Mutating a minibinder against X-Pro dipeptidyl-peptidase

The target was X-Pro dipeptidyl-peptidase from Actinomycetes: MQDAGRPARITVGPWPHFSLALGGLMVREALEFGLAHARDERPPERTAVRLYVMGENTWRDFDSWPPPGYAPQRFHLHADGLLSVEPPDESTPDCYRYDPADPTPAVGGARITVTQRAGRADNTALEARPDVLTYTTAALEQDVEVIGEISAEIWFRSSQRSADVFVRLCDVDEHGRSFNVCDGLTALADADRTHCATVELWPTAHRFKRGHRIRVQVSSGAFPRYNRNPGTGEPRATAHALRAADQQVFHAPQHPSSIVLPVLQVS

The starting binder was: SEMTPEEMDEFFKENLKMMREHLREVKELFAENYDKLSPHFRRRAARIIRMMEQFLREFMEEYEEFQEEAAQ

In silico complex, binder last:
Amino acid sequence: MQDAGRPARITVGPWPHFSLALGGLMVREALEFGLAHARDERPPERTAVRLYVMGENTWRDFDSWPPPGYAPQRFHLHADGLLSVEPPDESTPDCYRYDPADPTPAVGGARITVTQRAGRADNTALEARPDVLTYTTAALEQDVEVIGEISAEIWFRSSQRSADVFVRLCDVDEHGRSFNVCDGLTALADADRTHCATVELWPTAHRFKRGHRIRVQVSSGAFPRYNRNPGTGEPRATAHALRAADQQVFHAPQHPSSIVLPVLQVS
Amino acid sequence: SEMTPEEMDEFFKENLKMMREHLREVKELFAENYDKLSPHFRRRAARIIRMMEQFLREFMEEYEEFQEEAAQ
């Protein structure tokens, strides 16, 4: 509880307890900056961090979290499963059916663990399911390094008022295998109208190598990692009925779905 | 990958203990300072705490799956 002094550096690796160390740092800094701001005082010095950068697979030292030199880069969802920095053209939405009686399964996680189920895993079988949409860039012409907080804006409509939007960021290697990087889920209570769902993904440190592709999955779950949405409006822990939902993901100029990545800027 | 089942079990137990303690400390810090924060900082801290709770839950589920496989 007591913070007698700030550590000179916090190390954040691919292991679960180091991820919680980053979470703890983020809360402490939010509190310290919030209190300094309320008092019209200078904010305290940021804590240095040592991060394991996935994809590059090396340790890097930074003066702060989030590290300086990373700026938001928006990637838009497009028709035909495409992802690019260009704004979308007119297109019809992509559709899928989510059935909580056969829920979209969890594959991997946001971090590496001692088991394959929670860490980096091959998403090929999952992505073959009709309830998982994918949006993929062209082969990268240069490395793209992503360190920081990630969010997605998914224009979404469901046949049910209660629906979930799940987003996973993946790294597609030169052999076409898709490996998870990080993910997030948001629950909607008014999904029967077209809605811009903001999905916040867990922070990451990942370098996409030249020749790889950036992929975004959109679906309605990752069971049992996330409890399934029964589609009925009942609390998911006590629901006694399940209702399938027909989902739409929009990627047109009026409803431009996207993901925002903090990308390394070289000056 | 090179860990024995006994070593893996100890790894899970040790990490769960550390994760629970860390999360408790963060939640206490947040609660102690809640009234001093703007709505913006309250929402940010709450979101981060929910992400930490998600990690803990996922790690617990991994341990349960490990225990079930080890019992087969």

All structures and binding effects described here were predicted by computer, and none was measured.

The first mutant combined M51Y and E61F in the binder's second helix and was computed to be neutral. Tyrosine rested against target W202 as methionine had, while F61 only grazed target R111. An aromatic ring at 51 apparently added little, and the starting sequence remained the working design.

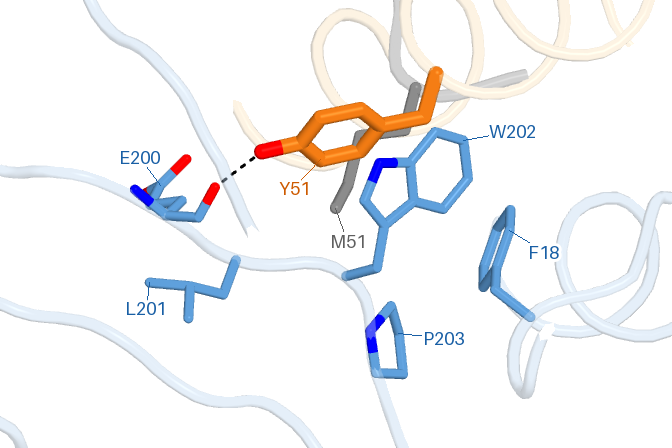
M51Y near target F18 and E200 to P203, with the old side chain gray, the new one orange and target residues blue. Throughout, dashed lines are the polar contacts of just the one model drawn; the description keeps to bonds found in a majority of the models.

H22E with M51Q was computed to be favorable, and both were kept. In the first helix, H22 had only brushed target L20 and A21, whereas E22 lay against L20 and formed a salt bridge with target R28. Q51 retained the contact with target W202 and added a hydrogen bond to the backbone of L201. Either new polar interaction could explain the gain.

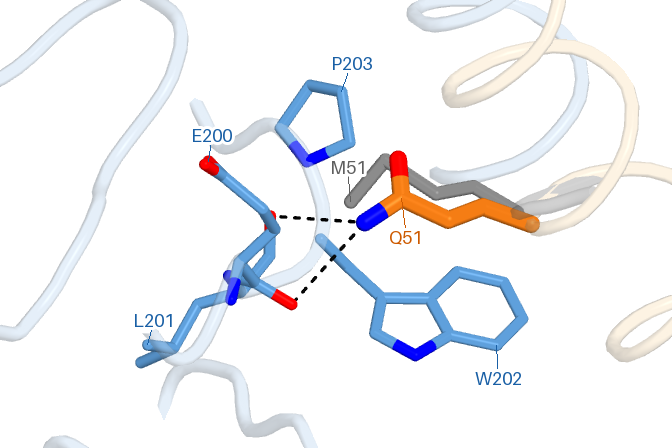
M51Q beside target E200, L201, W202 and P203.

Pairing F30P with F55D was expected to hurt, so neither was retained. In the second helix, F55 had covered target P16, H17, S19, L20 and W202, while aspartate offered just a hydrogen bond to S19. P30 gave up a faint contact with target L31. Lost hydrophobic coverage was a plausible cause, as was proline's tendency to disrupt a helix.

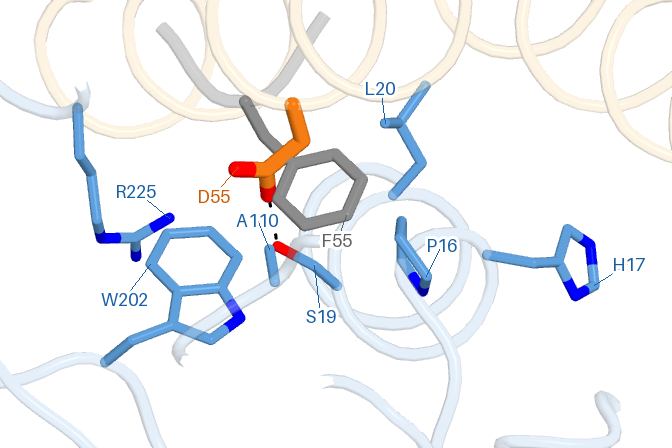
F55D among target P16, H17, S19, L20 and W202.

F30M plus R47Q was computed to be unfavorable and was dropped. M30 reached target V27 from the first helix. In the second, R47 had formed salt bridges with target E149 and E200, and neutral glutamine stayed against E200 without either bridge. Losing a positive charge beside two acids seemed the likelier cause, though the mutations were not separated.

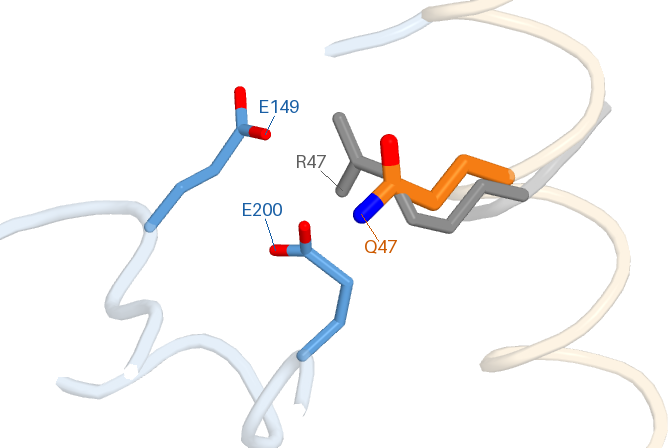
R47Q with target E149 and E200.

Two first-helix mutations, M19Y and L29Y, were together expected to help and entered the working design. L29 had only skimmed target R28 and L31, but Y29 settled against L31, perhaps because its ring reached farther. Y19 kept methionine's contact with target L20 and lost the one with H17. Binder N15 also lost its hydrogen bond to target H17, so the gain came despite some losses.

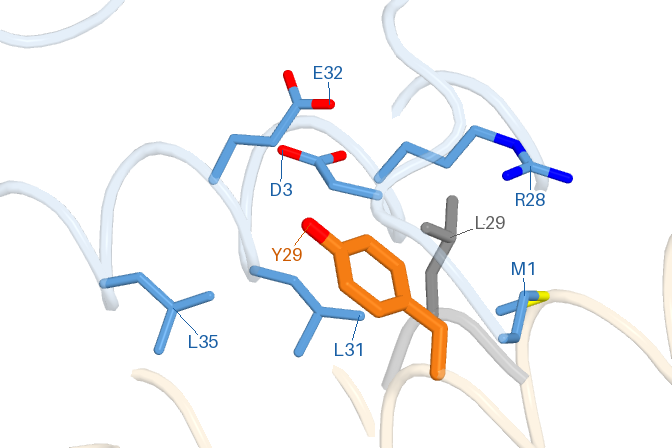
L29Y near target R28, L31, E32 and L35.

F11W with M52R was computed to be strongly unfavorable and was discarded. Binder F11 had touched target V114, and M52 had lain over target L20, G23 and G24. The mutant could not be placed reliably on the target, leaving no new contacts to interpret. Burying arginine against a leucine and two glycines would probably be costly, but the bulkier tryptophan may also have contributed.

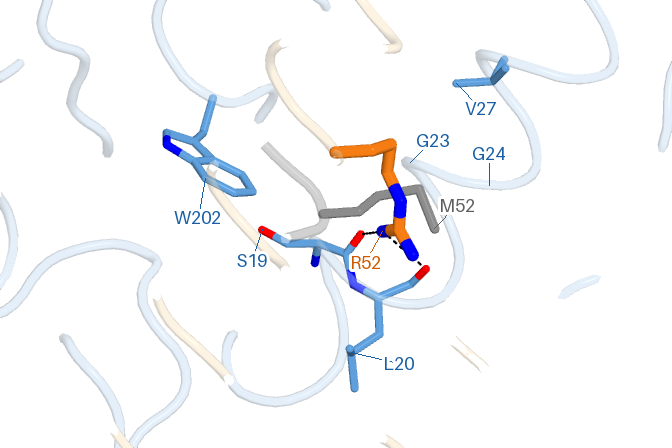
M52R with target L20, G23, G24 and V27.

E25D, in the first helix, was expected to make little difference, and glutamate stayed. The shorter aspartate lost the salt bridge to target R28 and scarcely reached that residue. This bridge therefore seemed dispensable, possibly because binder E22 could also pair with R28.

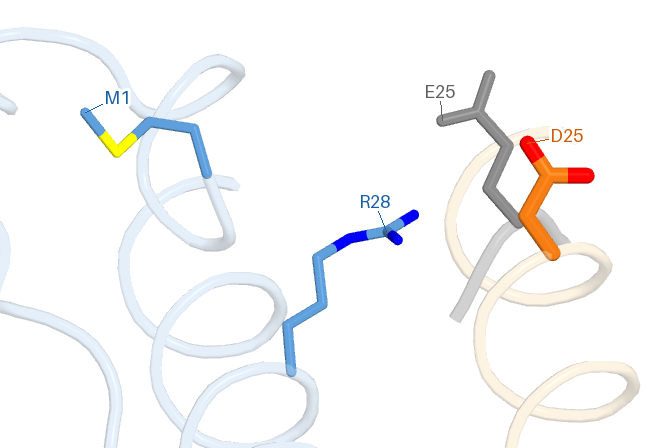
E25D with target M1 and R28.

K36E, at the end of the first helix, was computed to be favorable and was adopted. Lysine had touched target L35 while holding its positive charge close to target R39. Glutamate kept the L35 contact, lay alongside R39 and formed a salt bridge with it. Turning a repulsion into an attraction was the natural explanation.

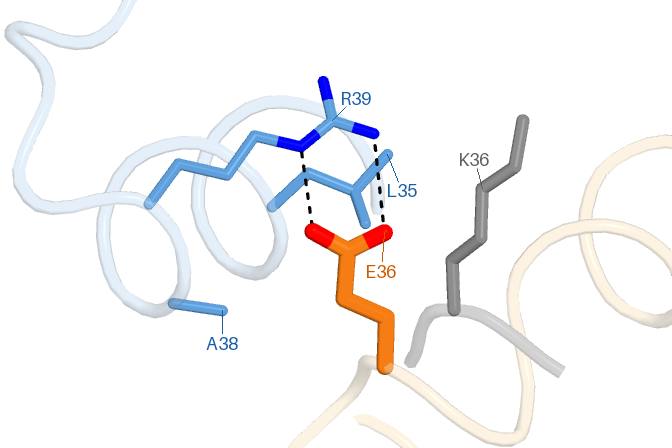
K36E beside target L35, A38 and R39.

The mutant carrying L37F and E62S was expected to hurt considerably and was set aside. In the binder's connecting loop, L37 had fitted against target L31, G34 and L35, and phenylalanine lost G34. In the second helix, S62 contacted target I112 and hydrogen bonded to its backbone, but lacked glutamate's salt bridge to R111 and hydrogen bond to the T113 backbone. Poorer loop fit or the missing charge could have been responsible.

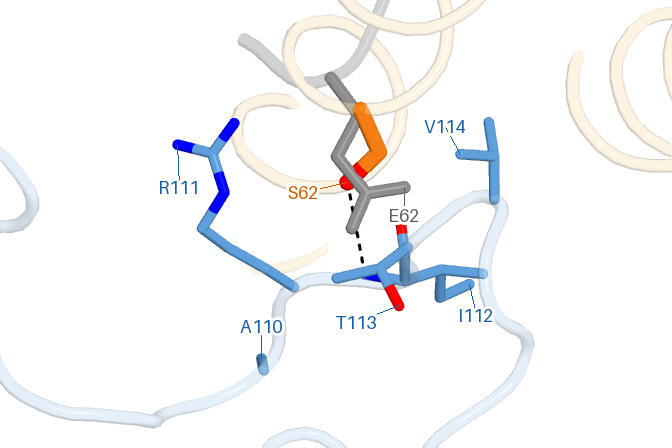
E62S along target A110 to V114.

F41E and R47V, both in the second helix, were computed to be unfavorable together and were not kept. F41 had leaned on target A30, F33 and G34, whereas glutamate hardly reached G34. V47 still touched target E200 but could not form salt bridges with it or E149. This echoed the R47Q mutant, although placing an acid beside a nonpolar patch may have cost something too.

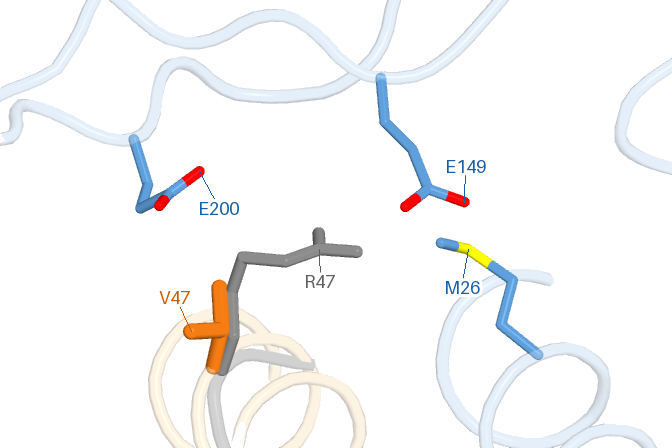
R47V near target M26, E149 and E200.

F41I alone was expected to help, and it joined the working design. Isoleucine made only glancing contacts with target A30, L31 and G34, where phenylalanine had sat firmly against A30, F33 and G34, so the local contacts did not explain the gain. Elsewhere, binder Y29 picked up target R28 and binder M52 regained target L20, which suggested that the smaller side chain let the helices settle differently.

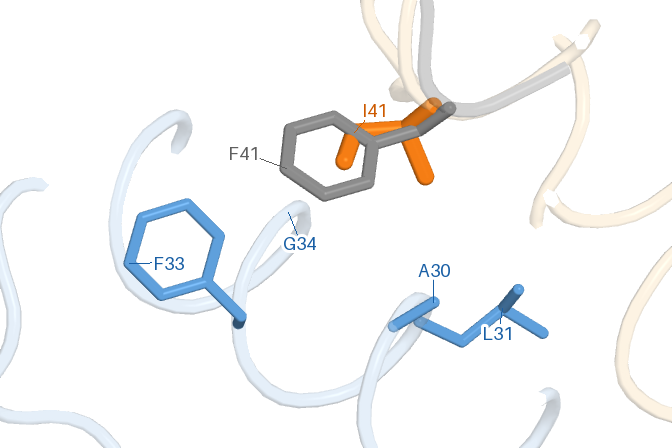
F41I with target A30, L31, F33 and G34.

The reversion Q51M was computed to be neutral, and Q51 stayed. Methionine kept the contact with target F18 and traded the hydrogen bond to the L201 backbone for contacts with W202 and P203. The two options seemed interchangeable, hinting that H22E had supplied the earlier gain, although the surrounding sequence had since changed.

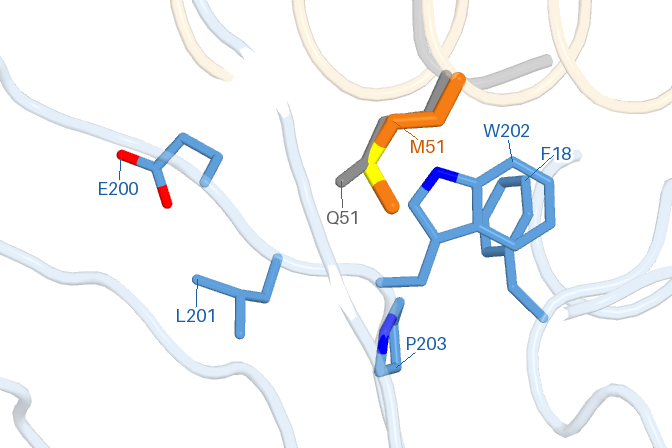
Q51M near target F18, L201, W202 and P203.

Combining F30I and F55Y was expected to hurt, so both phenylalanines remained. I30 kept the contact with target L31 and added V27, while Y55 met the same target residues as F55, namely F18, S19, L20, I112 and W202. The contacts gave no clear reason. A partly buried hydroxyl at 55 or a beta-branched residue in the first helix might have been the trouble.

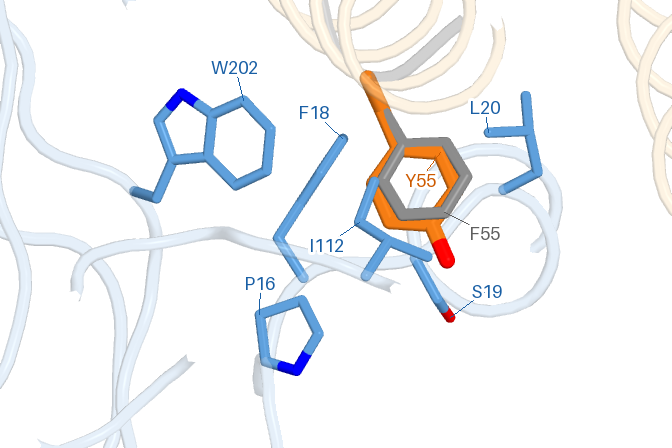
F55Y among target F18, S19, L20, I112 and W202.

N33I, late in the first helix, was expected neither to help nor to hurt and was not adopted. Isoleucine added target L31 to asparagine's contact with L35. However, binder Y29 lost target R28 and L35, and binder L37 lost target L31, so these neighbors may have been competing for one surface.

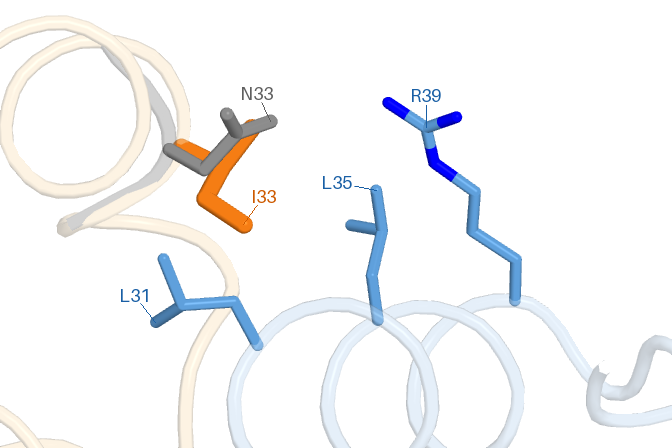
N33I beside target L31, L35 and R39.

A45M, in the second helix, was computed to be highly unfavorable, and alanine was retained. A45 had made only marginal contact with target V27 and L31. Methionine pressed against target A30 and L31, while binder F30 lost L31 and binder Y29 lost target L35 but gained a hydrogen bond to R28. The longer side chain probably crowded a space that suited a small one.

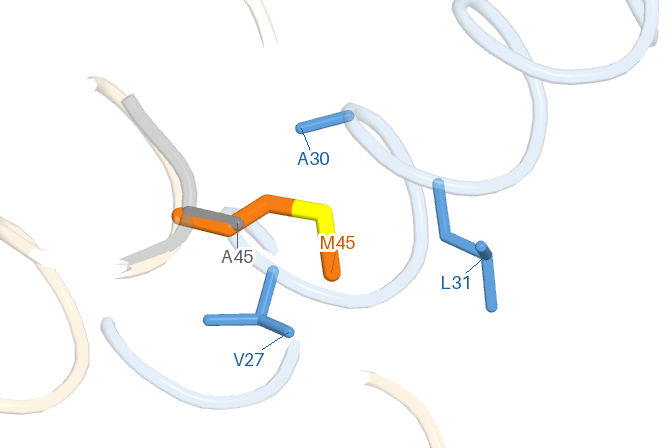
A45M with target V27, A30 and L31.

L37M together with I48L was expected to hurt badly and was rejected. In the loop, M37 held on to target L31 but lost G34 and L35. In the second helix, L48 kept target M26 and V27 but lost G23. Both mutations preserved hydrophobicity, so side-chain shape apparently mattered at one or both positions.

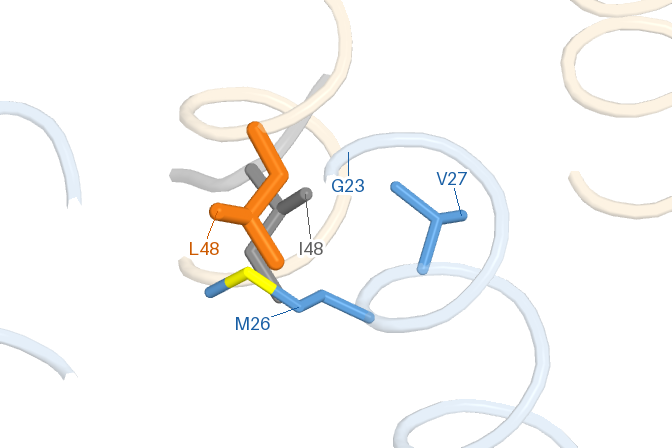
I48L near target G23, M26 and V27.

M52E with F66A was computed to be very unfavorable, leaving the working design unchanged. M52 had spanned target F18, L20, G23 and G24, but glutamate touched only G23, and binder Q51 and F55 both lost target F18. Toward the end of the second helix, A66 met target V114, where F66 had made no lasting contact. As with M52R, a charge on this nonpolar patch was the likely problem, though neither mutation was tested alone.

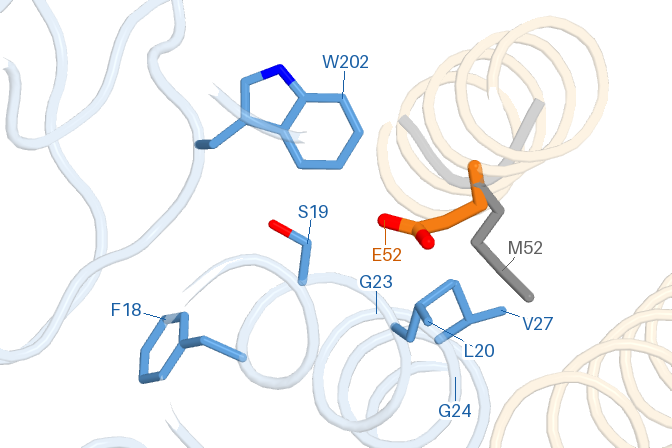
M52E among target F18, L20, G23 and G24.

The best design carried M19Y, H22E, L29Y, K36E, F41I and M51Q, and was computed to be far more favorable than the start, with a confidently predicted interface: SEMTPEEMDEFFKENLKMYREELREVKEYFAENYDELSPHIRRRAARIIRQMEQFLREFMEEYEEFQEEAAQ

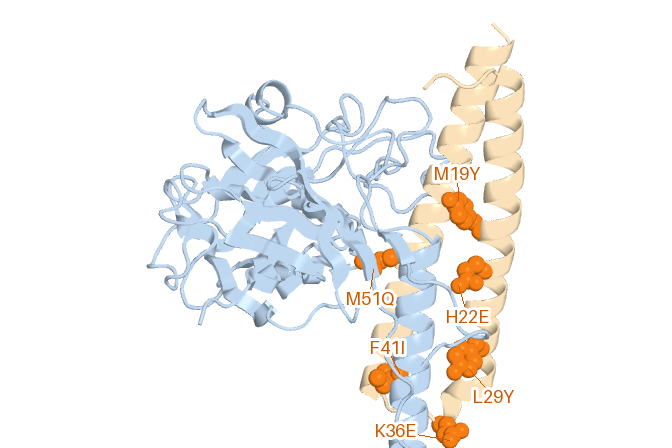
The final complex, with the target pale blue, the binder pale orange and side chains that differ from the start as orange spheres.

Overall, the predictions favored a closely fitted hydrophobic center. Binder I48 and M52 covered the target helix around G23 to V27, and binder F55 lay among target F18, L20, I112 and W202. Binder Y29, F30 and L37 gathered around target L31, with binder Y19 on target L20. Position 45 favored small alanine over methionine, position 41 favored isoleucine over phenylalanine, and position 51 accepted glutamine or methionine about equally.

Around that center, the predictions favored complementary charges: binder E22 facing target R28, binder E36 facing target R39, and binder R47 between target E149 and E200. Of these, only E36 was tested by a single mutation. Binder E58, E65 and E69 also paired with target arginines in the final model, but were never varied.

The clearest things to avoid were bulk at binder position 45 and a positive charge at 36. Evidence from paired mutations also argued against placing a charge at 52, removing the arginine at 47, or replacing L37, I48 or F55, even with similar side chains.